Nanobody variants against glycerate kinase

Target, glycerate kinase: MSKGTNNLAAKHCVIWYDHHEETPLDVLEDFVAWTKREHLRSYIEIGKMLHVTRNEAQRMLDLAALPDDVTIKRMKELMYAKD

Starting nanobody, numbered sequentially along the chain: QVQLVESGGGVVQPGRSLRLSCAASGFTLSVYRMGWYRQAPGKQRELVALIFSATGRKKYADSVKGRFTISRDNSKNTMYLQMNSLKPEDTAVYYCARKDFFKGPELYWGQGTQVTVSS

Folding the sequences together gives this model.
């Protein structure tokens, strides 16, 4: 009669290899969501974080331009930097 | 506590439909990339469908395109997988998961729900 069944199920963790082929748009959409979760609204500040101009940051956050490989790497570094 | 609870699986004949549900608690489902994965006996867990939070854009594994539809209801903090024209090869345990908050080797998902498609 353990009471902890729900809590044990919720703590189940598994390592999976993701076979989904990630595209620049996938990363960008995750980054846009991340900026909203982090309450980052300044194109200037986001441009500084990504090492791009304010205008390029705006175009990417508005989904009007795709990030290049360097910017994709930077977006992932920022998104996965915290616990 | 982050929790994901899958439901709606069952045993059905080929060509029939099922709708799976994934109830989320401890976080707001709509601000994360969410996905459905499945694992058939003796196979690795594979991605079935994704829904992206920024635009609601959806992606599907080739094997399910045109038959499966991922969706979410933000007012219920619940994600769905509508599975039409089911085939025996869709037989698997289906899991929902939160993908873009993964840290290290860990991923949050529930116990899964069994879908069996057979005569």
């Amino acid at each position: 009669m353990s009471k902890g069944t729900n809590n044990l199920a919720a703590k189940h963790c598994v390592i999976w290899y993701d076979h989904h082929e990630e595209t620049p748009l996938d990363v960008l959409e995750d980054f846009v969501a991340w900026t909203k979760r982090e309450h980052l609204r300044s194109y200037i500040e986001i441009g500084k974080m990504l090492h791009v101009t304010r205008n390029e940051a705006q175009r990417m956050l508005d989904l009007a331009a795709l990030p290049d490989d360097v910017t994709i790497k930077r977006m992932k570094e920022l998104m996965y930097a915290k616990d | 506590q982050v929790q994901l609870v899958e439901s709606g699986g069952g045993v059905v004949q080929p060509g029939r439909s099922l709708r799976l549900s994934c109830a989320a608690s401890g976080f707001t489902l709509s601000v994360y990339r969410m996905g459905w994965y499945r694992q058939a006996p003796g196979k690795q867990r594979e991605l079935v469908a994704l829904i992206f939070s920024a635009t609601g854009r959806k992606k599907y594994a080739d094997s399910v395109k045109g038959r499966f539809t991922i969706s979410r209801d933000n007012s219920k903090n619940t994600m769905y997988l509508q599975m039409n024209s089911l085939k025996p090869e869709d037989t698997a345990v289906y899991y929902c998961a939160r993908k873009d908050f993964f840290k290290g080797p860990e991923l949050y998902w529930g116990q899964g729900t069994q879908v069996t498609v057979s005569s």

Every structure here, and every gain, loss or lack of change in binding, was computed rather than measured.

Trial 1. With F52N in the binder, predicted affinity fell sharply. In the starting design, Phe52 of CDR2 lay against Asp26 and Glu29 on a target helix. Asparagine is smaller and polar, and probably could not replace the broad surface of the ring. The variant could not be placed reliably on the target, and the start remained the working design.

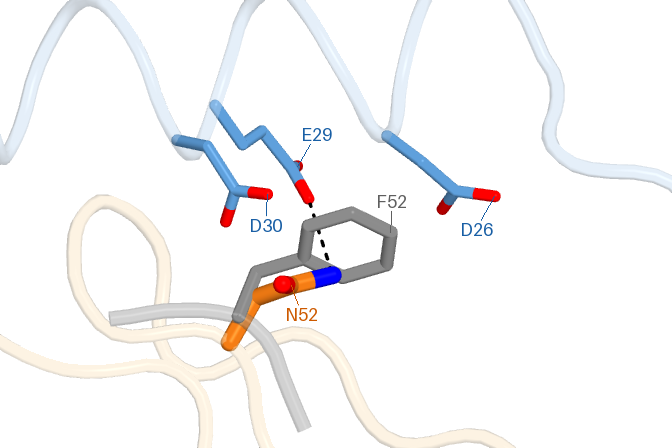
F52N, with the old side chain in gray, the new one in orange, and target Asp26, Glu29 and Asp30 in blue. Each close-up shows one of several predicted models, with close polar atoms joined by dashes; a bond that most other predictions lack is treated as absent in the text.

Trial 2. What F52R did was reduce predicted binding. Arginine might seem a natural partner for the target's acidic Asp26 and Glu29, but no dependable model of the complex emerged. A flat ring may have mattered more here than an opposite charge, and Phe52 stayed.

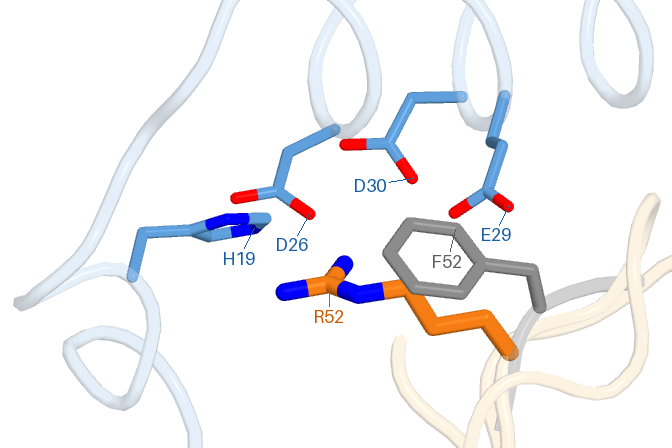
F52R beside target His19, Asp26, Glu29 and Asp30.

Trial 3. Incorporating D100P lowered the computed affinity. Asp100 in CDR3 had no consistent target contact, and the variant's placement was uncertain, so contacts did not explain the loss. Proline restricts the backbone and may have disturbed the shape of the loop. It was not kept.

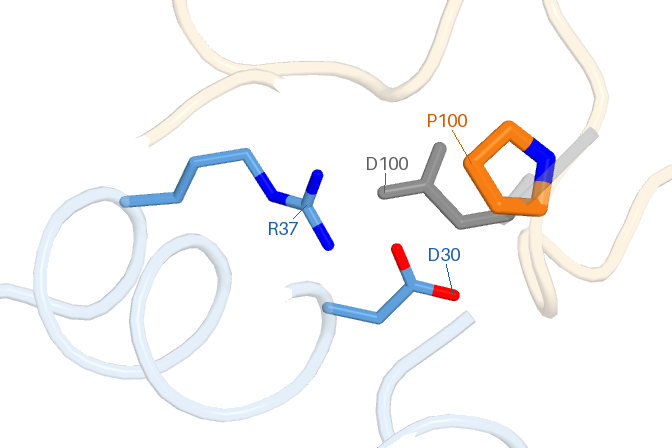
D100P, with target Asp30 and Arg37.

Trial 4. When the binder carried A54V, its predicted affinity rose. Ala54 in CDR2 had touched target Glu29 and Val32, and valine kept both while also reaching Ala33. Its extra methyl groups plausibly filled space against this partly nonpolar stretch of helix. Although the binder shifted and its Arg57 stopped resting against target Glu29, A54V entered the working design.

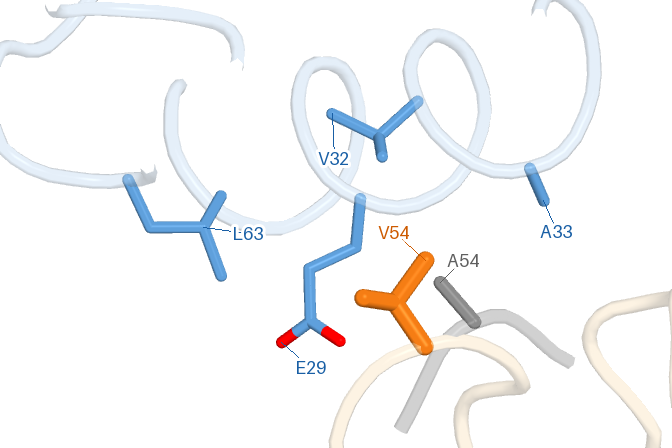
A54V among target Glu29, Val32, Ala33 and Leu63.

Trial 5. The effect of F52R, now alongside Val54, was a large drop in predicted binding. Where the phenyl ring had covered target Asp26 and Glu29, arginine again gave no reliable complex. The nearby valine apparently did not make the ring dispensable, and Phe52 was retained.

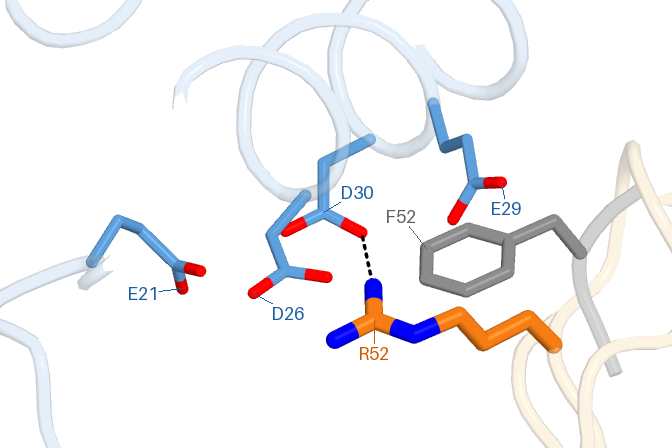
F52R near target Glu21, Asp26, Glu29 and Asp30.

Trial 6. Incorporating F101Y/Y108R boosted the computed affinity. In CDR3, Tyr101 kept the phenylalanine's contacts with target Asp30, Met79 and Tyr80 and added a hydrogen bond to Asp30. Binder position 108 had no steady partner before or after. As the binder resettled, its Val54 reached target Leu63 and its Lys99 lost a salt bridge to target Asp18. A hydroxyl suits a neighbouring carboxylate, but neither replacement was tried alone, so the credit belonged to the pair. Both were carried forward.

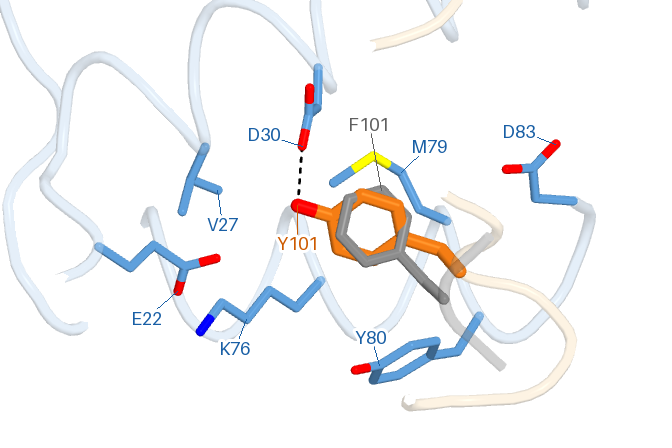
F101Y, with the old binder overlaid on the new pose, near target Asp30, Met79 and Tyr80.

Trial 7. With V31G, the binder's predicted affinity went up. Val31 in CDR1 had leaned on target Arg37 and made a backbone hydrogen bond to it. Glycine gave up the packing but kept the bond, and in the adjusted complex binder Tyr32 also hydrogen-bonded to Arg37. Removing the side chain may have let the loop settle more favorably around the arginine. V31G joined the working design.

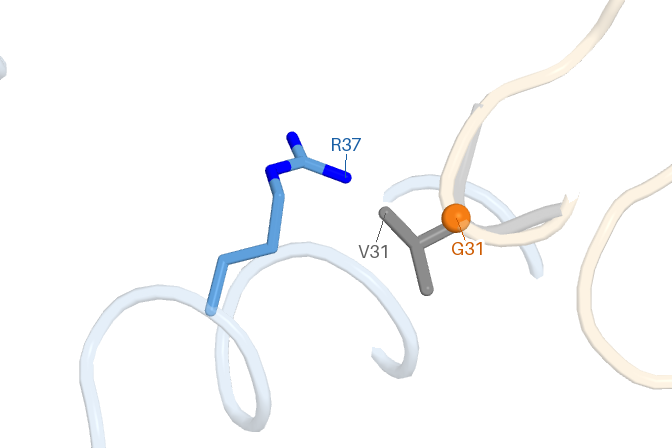
V31G and target Arg37, with the old binder overlaid on the new pose.

Trial 8. What F52Y did was weaken modelled binding. Tyrosine preserved the ring's contacts with target Asp26 and Glu29 and added a hydrogen bond to Asp26. The binder also moved, bringing its Tyr37 against target Trp16 and its Leu50 against target His20. These gains did not explain the decline, though burying the hydroxyl may have cost more than its bond returned. Phe52 stayed.

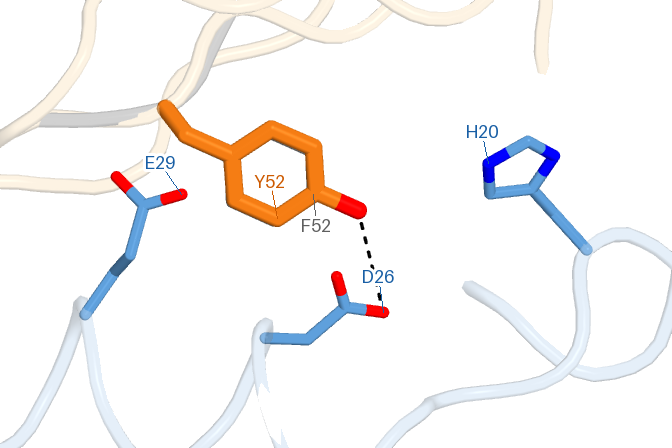
F52Y in overlay, with target His20, Asp26 and Glu29.

Trial 9. Incorporating F102Y left predicted affinity about the same. Phe102 in CDR3 had rested against Lys82 and Asp83 at the end of the target chain. Tyrosine lost the lysine contact, stayed against Asp83 and hydrogen-bonded to its backbone. The exchange appeared roughly even, and the working design kept Phe102.

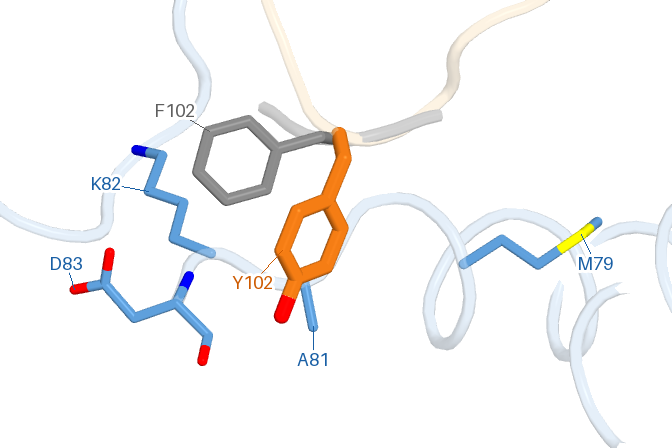
F102Y in overlay, beside target Met79, Ala81, Lys82 and Asp83.

Trial 10. When the binder carried S53D, its computed affinity fell. Ser53 in CDR2 had only grazed target Glu29 and Ala33, and aspartate grazed Ala33 alone. Binder Val54 lost its backbone hydrogen bond to target Glu29, and binder Phe102 came away from target Asp83. A negative charge beside an acidic helix may have pushed the loop out of position. The replacement was dropped.

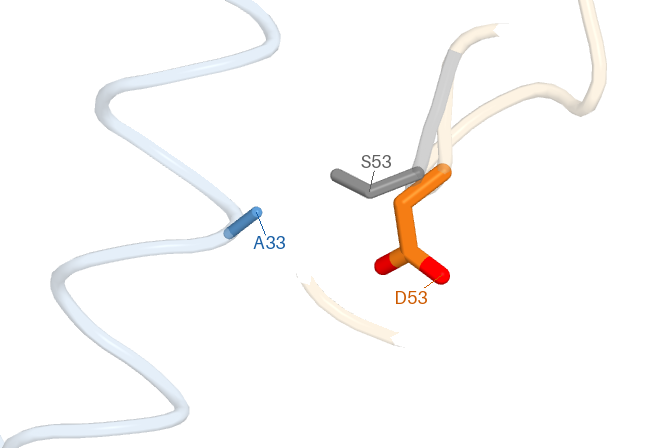
S53D in overlay, next to target Ala33.

Trial 11. The effect of V54L/Y101F was to reduce predicted binding. Leu54 touched target Val32, Lys36 and Leu63, but gave up valine's contacts with Glu29 and Ala33, including the backbone hydrogen bond. Phe101 kept the ring's packing without the hydrogen bond to target Asp30. Binder Tyr32 also lost its bond to target Arg37, and binder Arg33 its packing against Asp30. Either the longer side chain or the missing hydroxyl could have contributed, and neither change was kept.

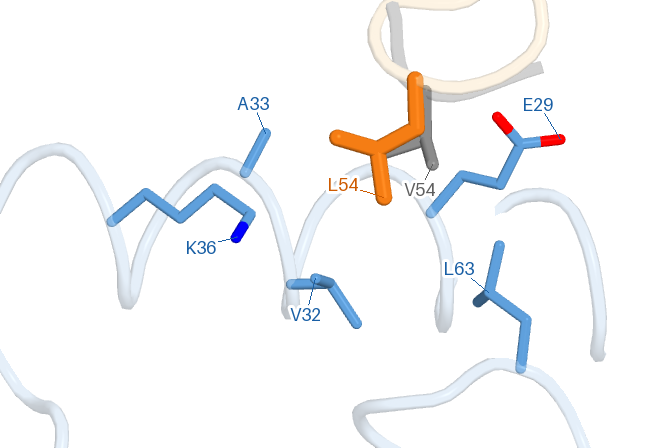
V54L in overlay, among target Glu29, Val32, Ala33, Lys36 and Leu63.

Trial 12. Incorporating Y32M reduced the expected affinity. Tyr32 in CDR1 had both lain against target Arg37 and hydrogen-bonded to it, whereas methionine supplied only the packing. A flexible thioether was probably a poorer partner for the guanidinium group than a ring bearing a hydroxyl. Tyr32 remained.

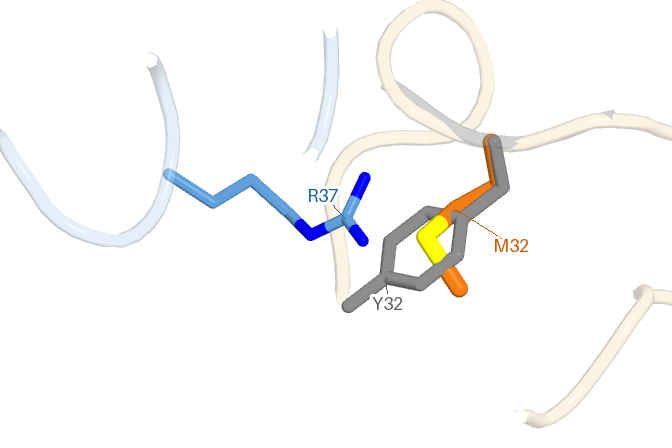
Y32M in overlay, with target Arg37.

Trial 13. With P105W, predicted affinity held roughly steady. Pro105 in CDR3 had touched target Tyr80, while the much larger tryptophan met target Asn7 instead. In the shifted complex, binder Arg33 gained a salt bridge to target Asp18, binder Ser53 bonded to the backbone of target Glu29, and binder Lys59 touched target His20. The new contacts brought no clear net benefit, and Pro105 stayed.

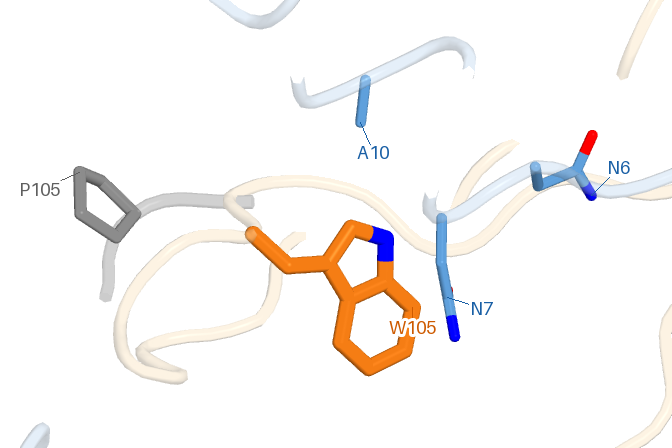
P105W in overlay, near target Asn6, Asn7 and Ala10.

Trial 14. What S53R did was cut predicted binding severely. In place of serine's light touch, arginine pressed against target Ala33 and brought its positive charge close to target Lys36. Hydrogen bonds from binder Tyr32 to target Arg37 and from binder Val54 to target Glu29 disappeared, although the binder picked up contacts with target His20 and Trp16. Together with S53D, this suggested that the position suited a small, uncharged residue. Serine was retained.

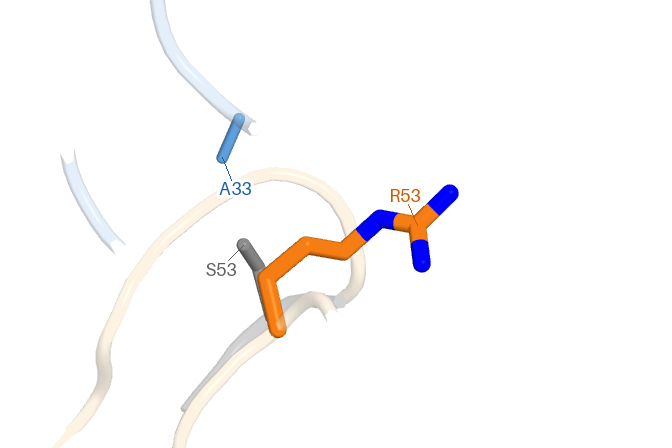
S53R in overlay, beside target Ala33.

Trial 15. Incorporating K59R/F102S did not appreciably alter computed affinity. Lys59 in CDR2 had touched target Tyr17 and formed a salt bridge with Asp26, and arginine traded these for contact with target His20. Ser102 only brushed target Tyr80 and Asp83, losing the ring's packing, while binder Ser53 gained a hydrogen bond to the backbone of target Glu29. Both positions may have been tolerant, or the effects may have cancelled. The working design was unchanged.

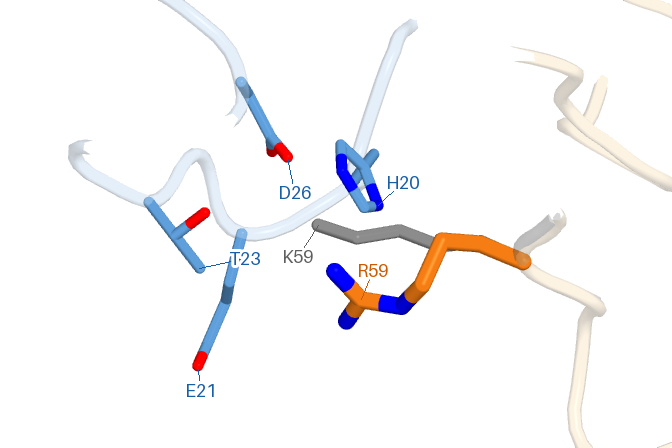
K59R in overlay, with target His20, Glu21, Thr23 and Asp26.

Trial 16. When the binder carried Y101I, its predicted affinity dropped. Isoleucine still met target Met79 and Tyr80 but neither touched nor hydrogen-bonded to Asp30. Binder Tyr32, Arg33 and Phe102 also lost interactions, despite new binder contacts with target Asp18 and His20. The shorter, branched side chain seemed unable to span the acidic and nonpolar parts of this site as tyrosine had, and it was not adopted.

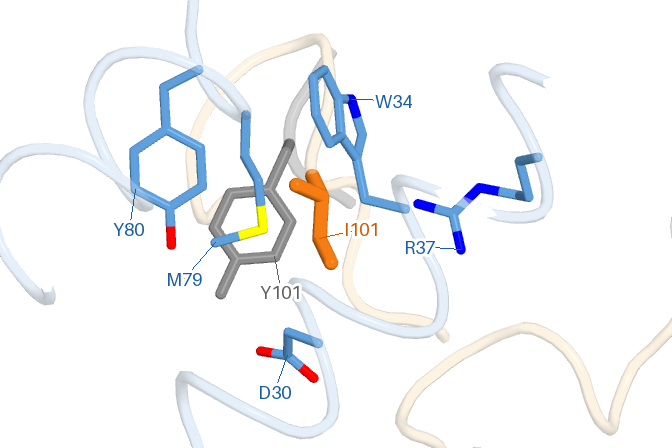
Y101I in overlay, among target Asp30, Trp34, Arg37, Met79 and Tyr80.

Trial 17. The effect of R33M was a steep loss of modelled binding. Arg33 in CDR1 had formed salt bridges with target Glu22 and Asp30, while methionine made only glancing contact with target Tyr17 and Asp30. Binder Lys99 took up a salt bridge to Asp30, but binder Tyr32 and Val54 lost their hydrogen bonds to the target. A long neutral side chain apparently could not replace a charge shared between acids, so Arg33 stayed.

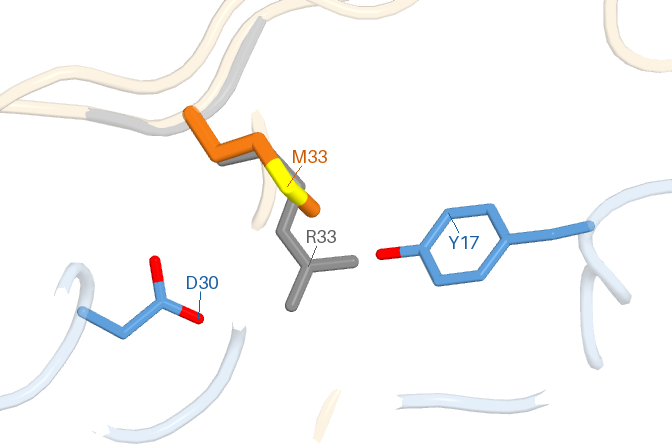
R33M in overlay, near target Tyr17 and Asp30.

Trial 18. Incorporating R33Y greatly reduced predicted affinity. No trustworthy placement was found, so the tyrosine's contacts were unknown. Its hydroxyl can donate a hydrogen bond but cannot reproduce arginine's salt bridges to target Glu22 and Asp30. As with methionine, the missing positive charge was a likely cause, and the variant was set aside.

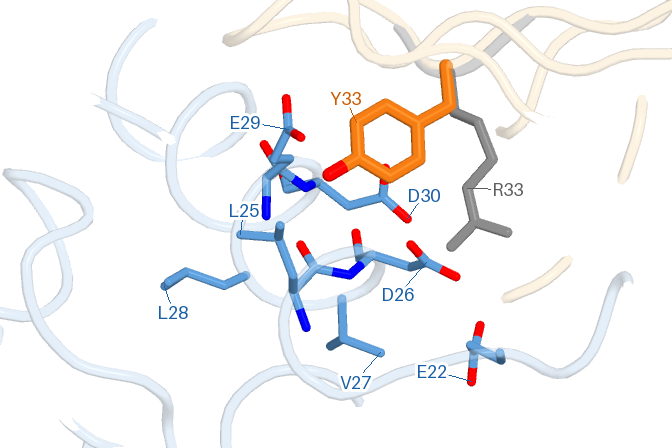
R33Y laid onto the earlier design's pose, with target residues including Glu22, Asp26, Glu29 and Asp30.

Trial 19. With G31R, the binder's expected affinity fell. Arginine kept the backbone hydrogen bond to target Arg37 and added packing against it, much as valine had. Both ranked below glycine, which suggested that a bulky side chain here was a hindrance despite the extra contact. Repulsion between the arginines may have added to the cost. Gly31 was kept.

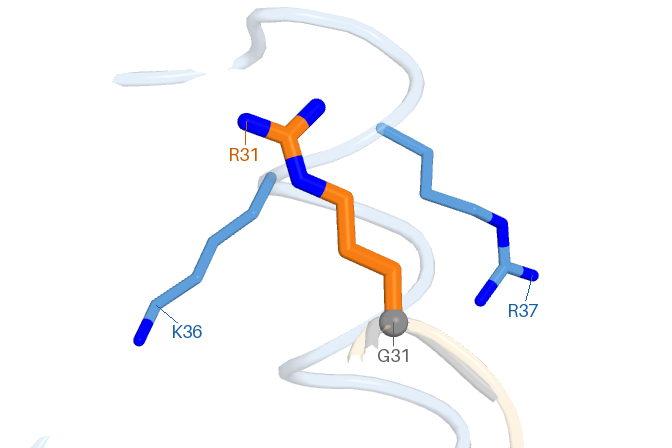
G31R in overlay, beside target Lys36 and Arg37.

The best design overall was the working design from trial 7, carrying V31G/A54V/F101Y/Y108R. It was predicted to bind far better than the start, and its interface was modelled with confidence.

Final nanobody: QVQLVESGGGVVQPGRSLRLSCAASGFTLSGYRMGWYRQAPGKQRELVALIFSVTGRKKYADSVKGRFTISRDNSKNTMYLQMNSLKPEDTAVYYCARKDYFKGPELRWGQGTQVTVSS

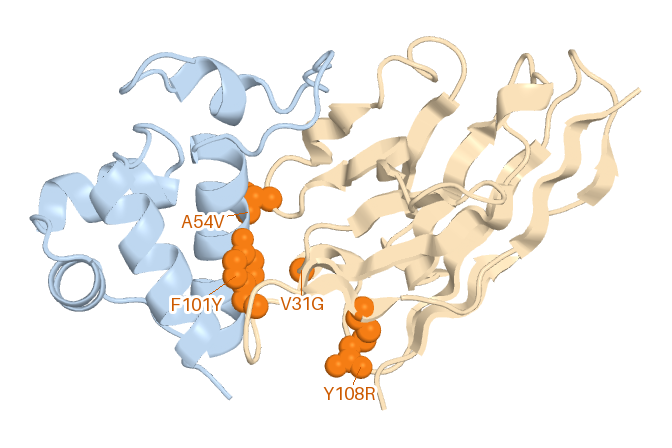
The whole final complex, with the target in pale blue, the binder in pale orange and the side chains that differ from the start as orange spheres.

The predictions favored a binder that met the target's acidic patch with both positive charges and aromatic rings. Binder Arg33, paired with target Glu22 and Asp30, was among the least replaceable residues. Binder Phe52, lying over target Asp26 and Glu29, outperformed asparagine, arginine and even tyrosine. Binder Thr55 and Arg57 also engaged this patch but were never varied. At binder position 101, the favored designs had tyrosine, which joined a hydrogen bond to target Asp30 with packing against Met79 and Tyr80, although its advantage over phenylalanine was never isolated.

Around that core, the models preferred modest side chains in CDR2: a small, neutral serine at 53 and a compact, nonpolar valine at 54. Target Arg37 was best served by binder Gly31 together with the ring and hydroxyl of Tyr32. Binder positions 102 and 105 tolerated the changes tried without clear gain, as did 59 in a paired replacement. The changes to avoid in the binder, on these predictions, were loss of the charge at 33, loss of phenylalanine at 52, charge of either sign at 53, bulk at 31, methionine at 32, proline at 100 and isoleucine at 101.